The surface this nanobody covers is mostly beta sheet: a patch of leucine, methionine and aromatic side chains, edged by charged residues. It belongs to the C2 domain of human regulating synaptic membrane exocytosis protein 2.

Target: LSGQLSIKLWFDKVGHQLIVTILGAKDLPSREDGRPRNPYVKIYFLPDRSDKNKRRTKTVKKTLEPKWNQTFIYSPVHRREFRERMLEITLWDQARVREEESEFLGEILIELETALLDDEPHWY

Starting binder: QLQLVESGGGLVQAGGSLRLSCTASGSVTGMGWFRQGPGKEREFVAYIRVSDGITYYADSVKGRFTISRDNAKNTLYLQMNSLKSEDTAVYYCAATAGKTIGRMVWGKGTRVTVSS

Folding the sequences together gives this model.
């Protein structure tokens, strides 16, 4: 298991919005050959994995401590859905060569029912 | 260190059924299944919270797959019915443990092939 992600989550009950901020990562391991990584994050709002619910940060090149500071909004979201919904957040290392696939670095699954929806940074 | 061992994969005809198992070596707070098909990214399949048994399913498997857990054996199951060729994948057991909410520990996977 490699590294940690800093994430803020907030639920706007009046606006029916789930607000997800991907702040950054730390302590990422370098590649096996010692080179730094090109990290990015993908988000799905489960159980729907269609493109409409997919979000992606930009890629930060040549770093083991990326800072994205990107906010994503899911709307509409109602409090009654929380028992059925989760955020699937995956960390990737983007390949430099077009023929190569990005390397999966890790995955976080956050159940909305128990999530820390306090709009404060938390490490995962 | 928490370890997860999957079993139960194999070759099955479309429309058939298969049951996967995954045993955890230590304490877990939730367990689930993910899969990676040929040329595809790893995707969520199903997850169960240990404390109260609440389950989550991907839309693509709802009504066909059932996740369950035997708490005494620390063993997770995935009953897969009405299998389709698109269910062909390596299925990975995953677990959350400790107070690090959301971080997943992974098994090595078990291969499922659905033939037409």
């Amino acid at each position: 298991l490699s590294g940690q992600l800093s994430i803020k989550l907030w639920f706007d009950k009046v606006g029916h919005q789930l607000i997800v901020t991907i702040l950054g990562a730390k302590d990422l391991p370098s590649r096996e050959d010692g080179r730094p990584r090109n990290p990015y994050v993908k988000i799905y709002f489960l159980p729907d994995r269609s493109d409409k619910n997919k979000r992606r940060t930009k890629t930060v090149k040549k770093t083991l401590e990326p800072k994205w500071n990107q906010t994503f909004i899911y709307s509409p979201v109602h409090r009654r859905e929380f028992r059925e919904r989760m955020l699937e957040i995956t960390l990737w290392d983007q390949a430099r060569v077009r023929e190569e696939e990005s390397e999966f670095l890790g995955e976080i699954l956050i159940e909305l029912e128990t999530a820390l929806l306090d709009d404060e940074p938390h490490w995962y | 260190q928490l370890q997860l061992v999957e079993s139960g994969g194999g070759l099955v005809q479309a429309g058939g059924s298969l049951r996967l198992s995954c045993t955890a070596s230590g304490s877990v707070t939730g367990m689930g299944w993910f899969r990676q098909g040929p040329g595809k990214e790893r995707e969520f399949v199903a997850y169960i919270r240990v404390s109260d048994g609440i389950t989550y399913y991907a839309d693509s498997v709802k009504g066909r797959f059932t996740i369950s857990r035997d708490n005494a054996k620390n063993t997770l199951y995935l009953q897969m019915n009405s299998l389709k060729s698109e269910d062909t994948a390596v299925y990975y057991c995953a677990a959350t443990a400790g107070k690090t909410i959301g971080r997943m520990v992974w098994g090595k996977g078990t291969r499922v092939t659905v033939s037409s």

Numbering runs sequentially along each chain, not by an antibody scheme. All structures and outcomes here are computed, not measured. Each step makes one edit to the baseline, the best design so far.

## Step 1: K99R

Q: Binder K99 has no steady contact with the target. Is K99R predicted to be enhancing, neutral or detrimental?

A: Neutral, so the baseline stays. The variant's placement is too uncertain to read contacts from.

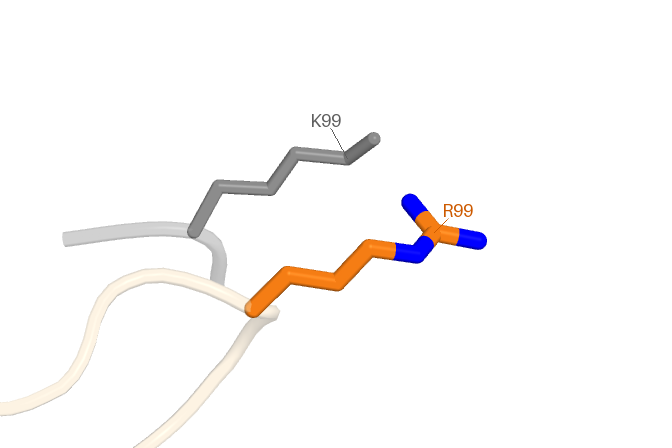
K99R, old side chain gray and new orange, with no target residue (blue in other close-ups) near enough to draw. Throughout, dashed lines are the polar contacts of just the one model drawn; the text goes by what most predictions agree on, which may be fewer bonds.

## Step 2: I54S

Q: Binder I54 grazes target R83. Would I54S hurt the predicted grip?

A: No, it should hold steady, and the baseline stays. Serine makes no lasting contact, suggesting that the light touch contributes little.

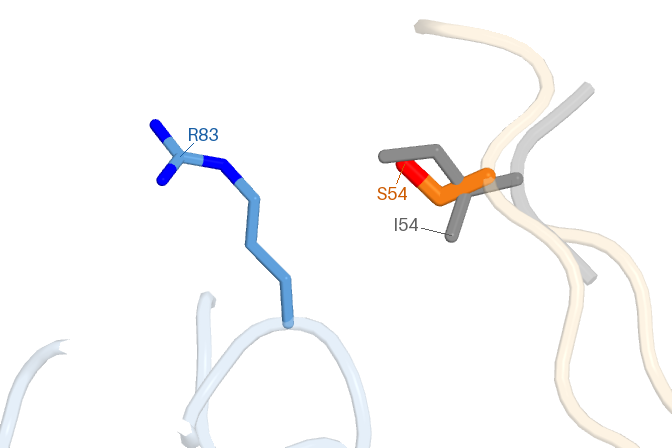
I54S beside target R83.

## Step 3: Y56L

Q: Binder Y56 rests against target E84, R85, M86 and E111, hydrogen-bonding to E111. Does Y56L make a better or worse predicted binder?

A: A worse one, with no reliable placement. Leucine lacks both the broad ring and the hydroxyl, which probably suit this partly charged spot.

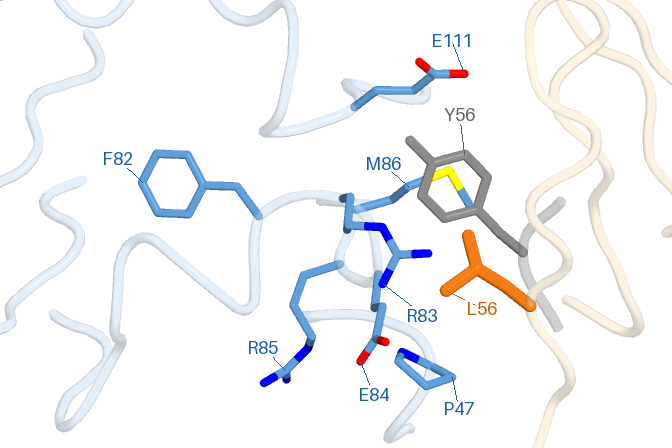
Y56L among target E84, R85, M86 and E111.

## Step 4: M104D

Q: Binder M104 leans on target L109. Predicted gain, loss or no change from M104D?

A: Loss, and the binding geometry is uncertain. A negative charge plausibly sits badly between the target's greasy L109 and acidic E107.

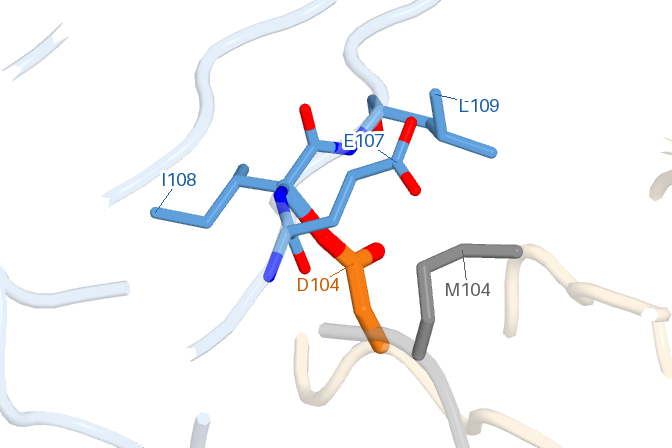
M104D with target E107, I108 and L109.

## Step 5: R103F

Q: Binder R103 hydrogen-bonds to the backbone of target G3. Is R103F expected to bind better than the baseline?

A: No, it is a poorer binder in the prediction, with no dependable pose. A rigid phenyl ring cannot make that bond and may fit awkwardly.

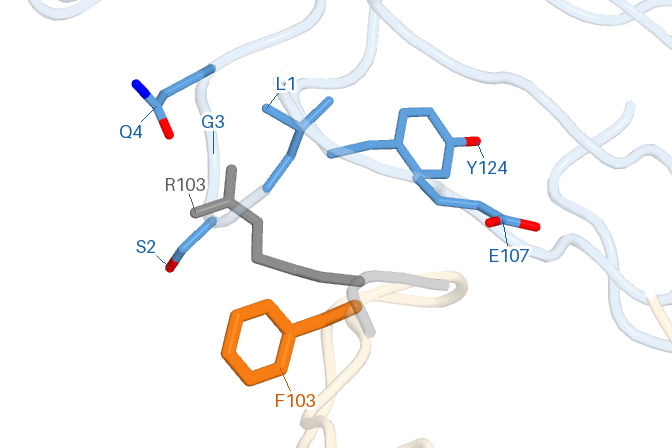
R103F near target G3, E107 and Y124.

## Step 6: T100Y

Q: Binder T100 makes no consistent contact. How would you classify T100Y's effect on predicted affinity?

A: Detrimental. No trustworthy contacts emerge to explain it, though tyrosine may be too bulky for this loop position.

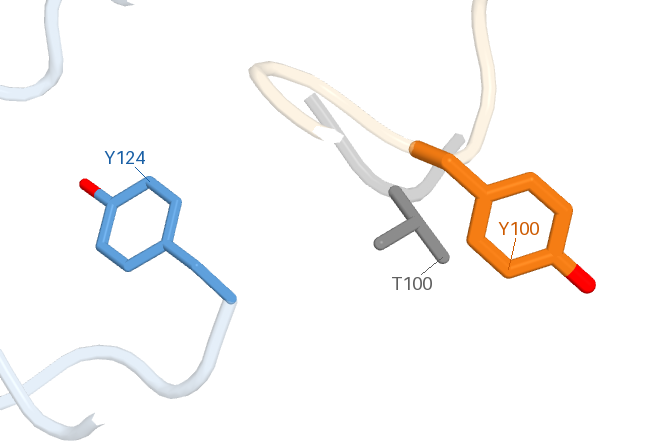
T100Y beside target Y124.

## Step 7: M104N

Q: Binder M104 sits against target L109. Would M104N hurt the modelled grip?

A: Yes, it is predicted to weaken binding, and the pose is doubtful. This baseline seems to rely on a nonpolar contact that asparagine replaces poorly.

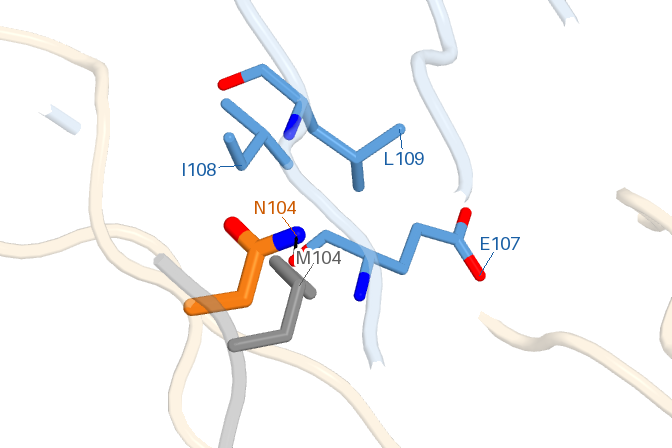
M104N with target E107, I108 and L109.

## Step 8: G102L

Q: Binder G102 shares a backbone hydrogen bond with target L109. Does G102L give a better or worse predicted binder?

A: Neither; it stays comparable, and glycine remains. Leucine only brushes target I108 and L109. Binder Y47 and Y56 stop packing against target E111, perhaps offset by new contacts such as a salt bridge from binder R49 to target E113.

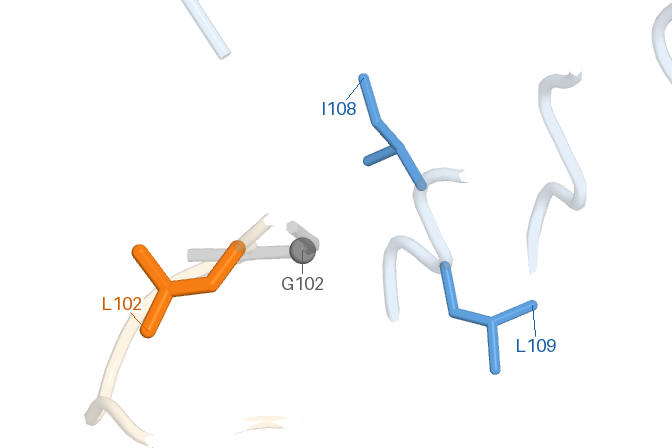
G102L beside target I108 and L109.

## Step 9: Y47N

Q: Binder Y47 lies across target M86, L109 and E111. Computed gain, loss or no change from Y47N?

A: Loss, with no convincing placement. Asparagine is probably too small and polar to cover this largely hydrophobic patch.

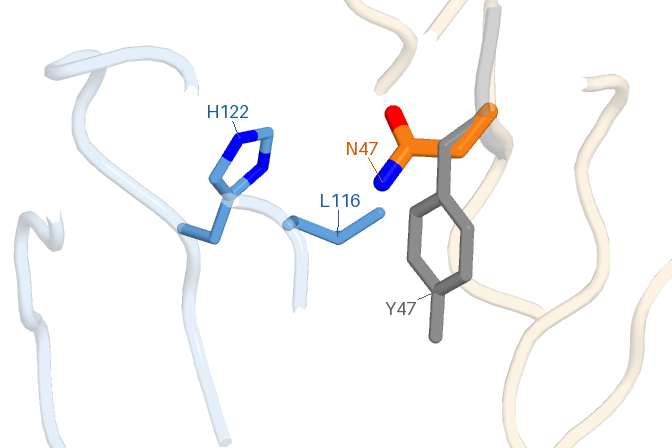
Y47N, with the old binder overlaid on the new pose, and target L116 and H122.

## Step 10: I101Q

Q: Binder I101 just reaches target Y124. Is the I101Q version predicted to outdo the baseline?

A: Yes, and it becomes the new baseline. Glutamine lightly touches target L116 and Y124, which hardly explains the gain. A polar side chain may suit a partly exposed position.

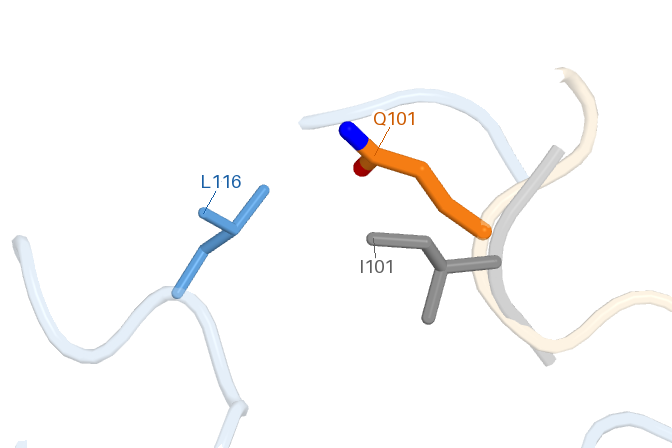
I101Q beside target L116.

## Step 11: M104N

Q: With I101Q in place, binder M104 contacts target E107 and L109 and pairs backbones with E107. Is M104N predicted to be enhancing, neutral or detrimental?

A: Detrimental. Asparagine touches target E107 and hydrogen-bonds to its backbone but loses L109, again suggesting that the nonpolar contact matters in this setting.

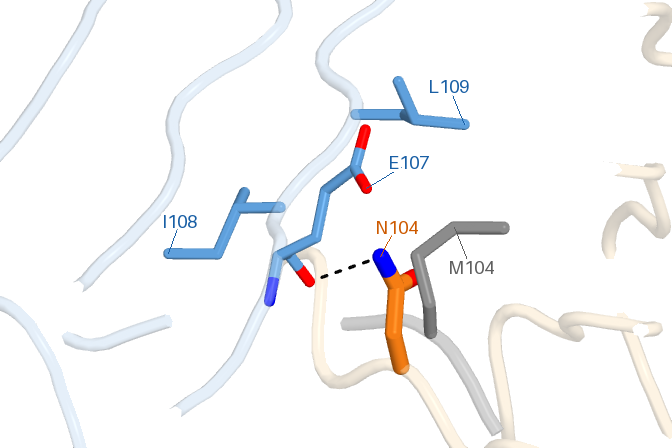
M104N alongside target E107, I108 and L109.

## Step 12: G102A

Q: Binder G102 still bonds to the backbone of target L109. Would G102A loosen the predicted hold?

A: No, it should stay level, and the edit is not kept. Alanine retains the bond and meets target Y124, so a methyl group apparently fits.

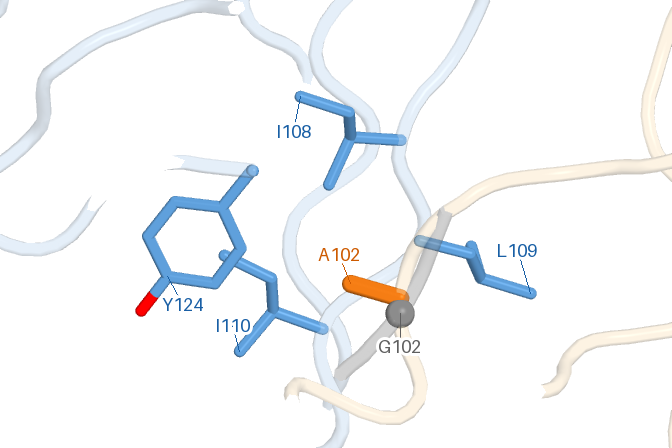
G102A with target L109 and Y124.

## Step 13: G102V

Q: Starting from that same binder glycine, paired with target L109, does G102V make a better or worse predicted binder?

A: A far worse one, without a credible pose. Size alone is an unlikely cause, since leucine is tolerated in step 8. Valine branches right beside the backbone, which may distort the loop.

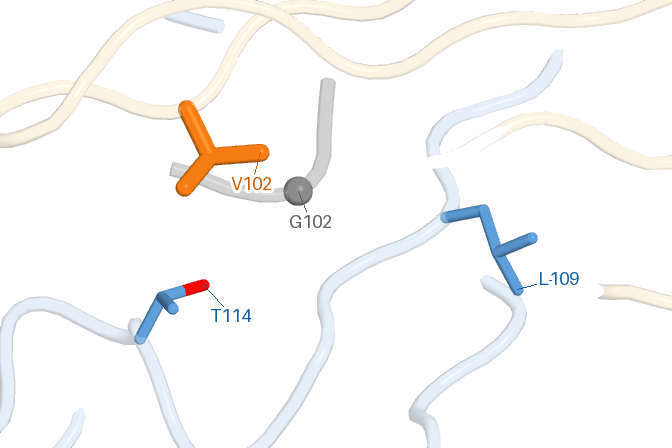
G102V, with the old binder overlaid on the new pose, and target L109 and T114.

## Step 14: I54T

Q: Binder I54 skims target R83. Predicted gain, loss or no change from I54T?

A: Gain, and I54T joins I101Q in the baseline. Threonine skims the same residue, so contacts leave this unexplained. It may help by adding polarity while keeping a branched shape that serine lacks.

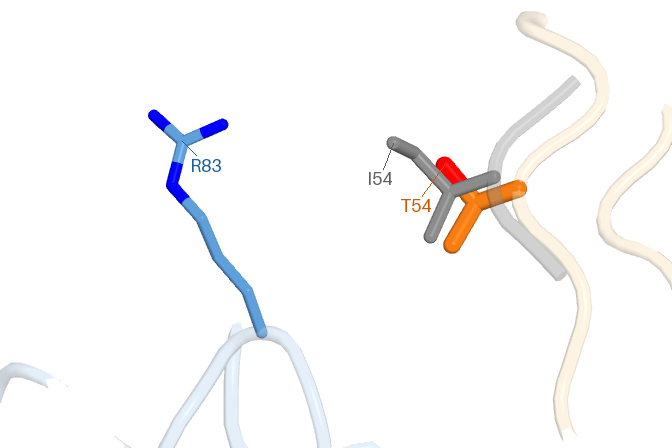
I54T beside target R83.

## Step 15: K99R

Q: Binder K99 still has no stable partner. Is K99R expected to bind better than this baseline?

A: No, they are on par, and lysine stays. Arginine finds no partner either, so the swap probably just preserves an exposed charge.

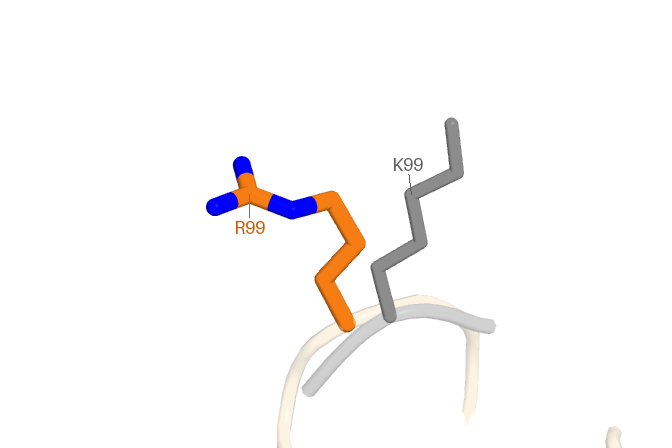
K99R, with no target residue close enough to show.

## Step 16: R103M

Q: Binder R103 now hydrogen-bonds to the backbones of target G3 and Y124. Would R103M hurt the predicted grip?

A: No, it should improve it, and the edit enters the baseline. Methionine nestles against target L5, G106, E107 and I108, although binder G102 loses its backbone bond to target L109. A flexible hydrophobic chain likely fits where phenylalanine's stiff ring, tried on an earlier baseline, may not.

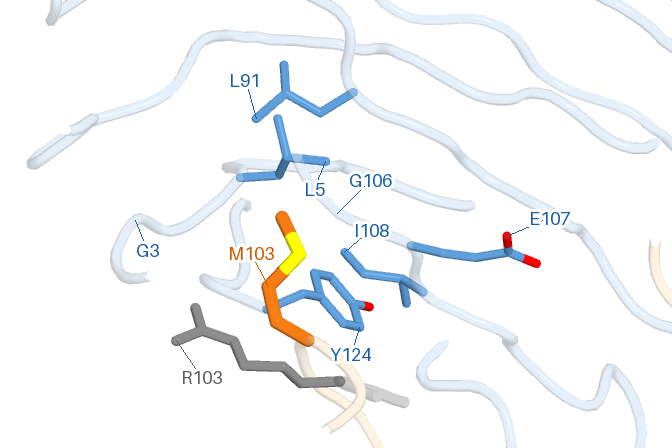
R103M among target L5, G106, E107 and I108.

## Step 17: K99R

Q: With R103M carried forward, binder K99 remains without a steady contact. How does K99R classify for predicted affinity?

A: Neutral, leaving the baseline as it is. Arginine again has no regular partner, and contacts gained and lost elsewhere appear to balance.

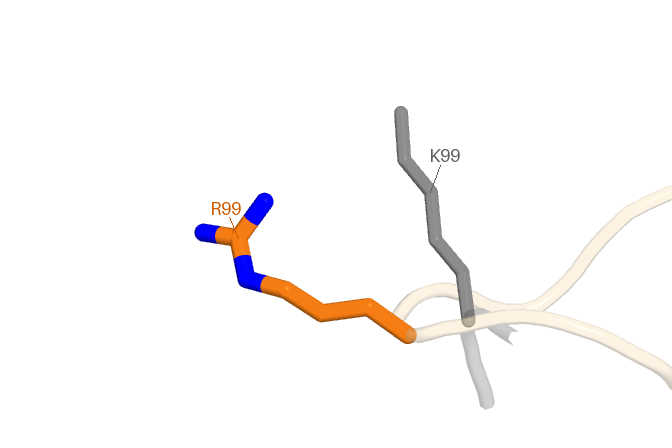
K99R, with no target residue within drawing range.

## Step 18: M104N

Q: Binder M104 pairs backbones with target E107 and rests on L109. Does M104N make this baseline a better or worse predicted binder?

A: Neither; it stays comparable, and methionine remains. Asparagine only grazes target L1 and S2, and binder M103 loses much of its packing. Binder E43 gains a salt bridge to target R49, while binder D59 and K62 gain contacts with target P47. These may compensate, making the edit's cost depend on the surrounding design.

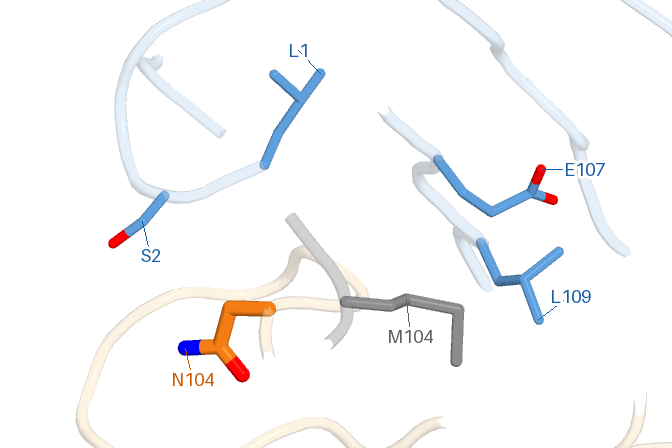
M104N with target L1, S2, E107 and L109.

## Step 19: Q101G

Q: Binder Q101 lies against target Y124. Modelled gain, loss or no change from Q101G?

A: No change, so glutamine stays. Glycine holds no contact, but binder T100 reaches target L116 and binder M103 reaches target G3. Step 10's gain may therefore owe more to removing isoleucine than to adding glutamine.

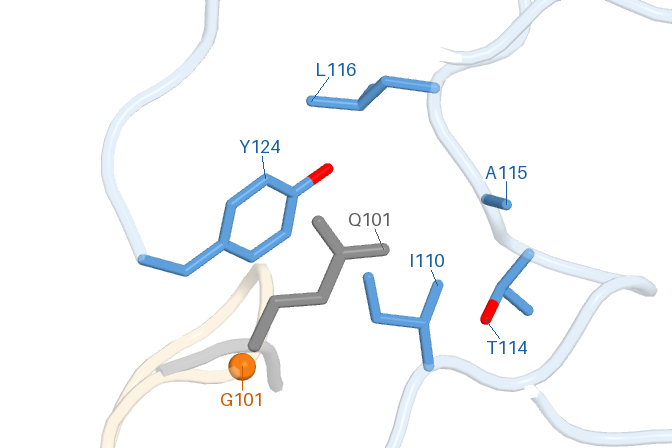
Q101G near target L116 and Y124.

## The resulting design

The best design is I54T/I101Q/R103M. It is predicted to bind far better than the start, with a confidently modelled interface.

Final binder: QLQLVESGGGLVQAGGSLRLSCTASGSVTGMGWFRQGPGKEREFVAYIRVSDGTTYYADSVKGRFTISRDNAKNTLYLQMNSLKSEDTAVYYCAATAGKTQGMMVWGKGTRVTVSS

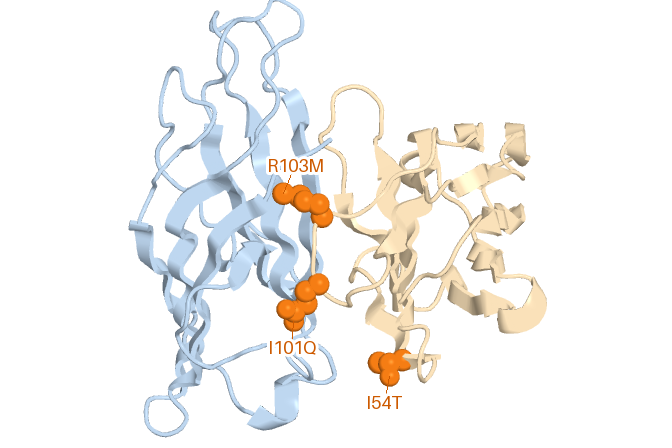
The whole final complex, target pale blue and binder pale orange, with I54T/I101Q/R103M as orange spheres.

## What this target wants

The predictions favor aromatic cover over target M86, L109 and E111. Binder Y47 and Y56 provide it, and each fares worse with the smaller replacement tried. Binder F34, F44 and W106 extend the packing across the sheet, while binder E41 forms a salt bridge with target K42, and binder R49 with target E111 and E113. None of these is tested by an edit.

In the binder's long loop, the predictions favor flexible hydrophobic side chains: methionine at 103 against target L5 and I108, and methionine at 104 against target L109, with its backbone paired to E107. At the binder's rim, they prefer threonine at 54 and glutamine at 101 to isoleucine, although glycine does comparably at 101. Lysine and arginine serve equally at 99.

The binder edits they argue against are valine at 102 above all, tyrosine at 100, phenylalanine at 103 and aspartate at 104. Asparagine at 104 is tolerated only on the final baseline, so an edit is best judged in the design that will carry it.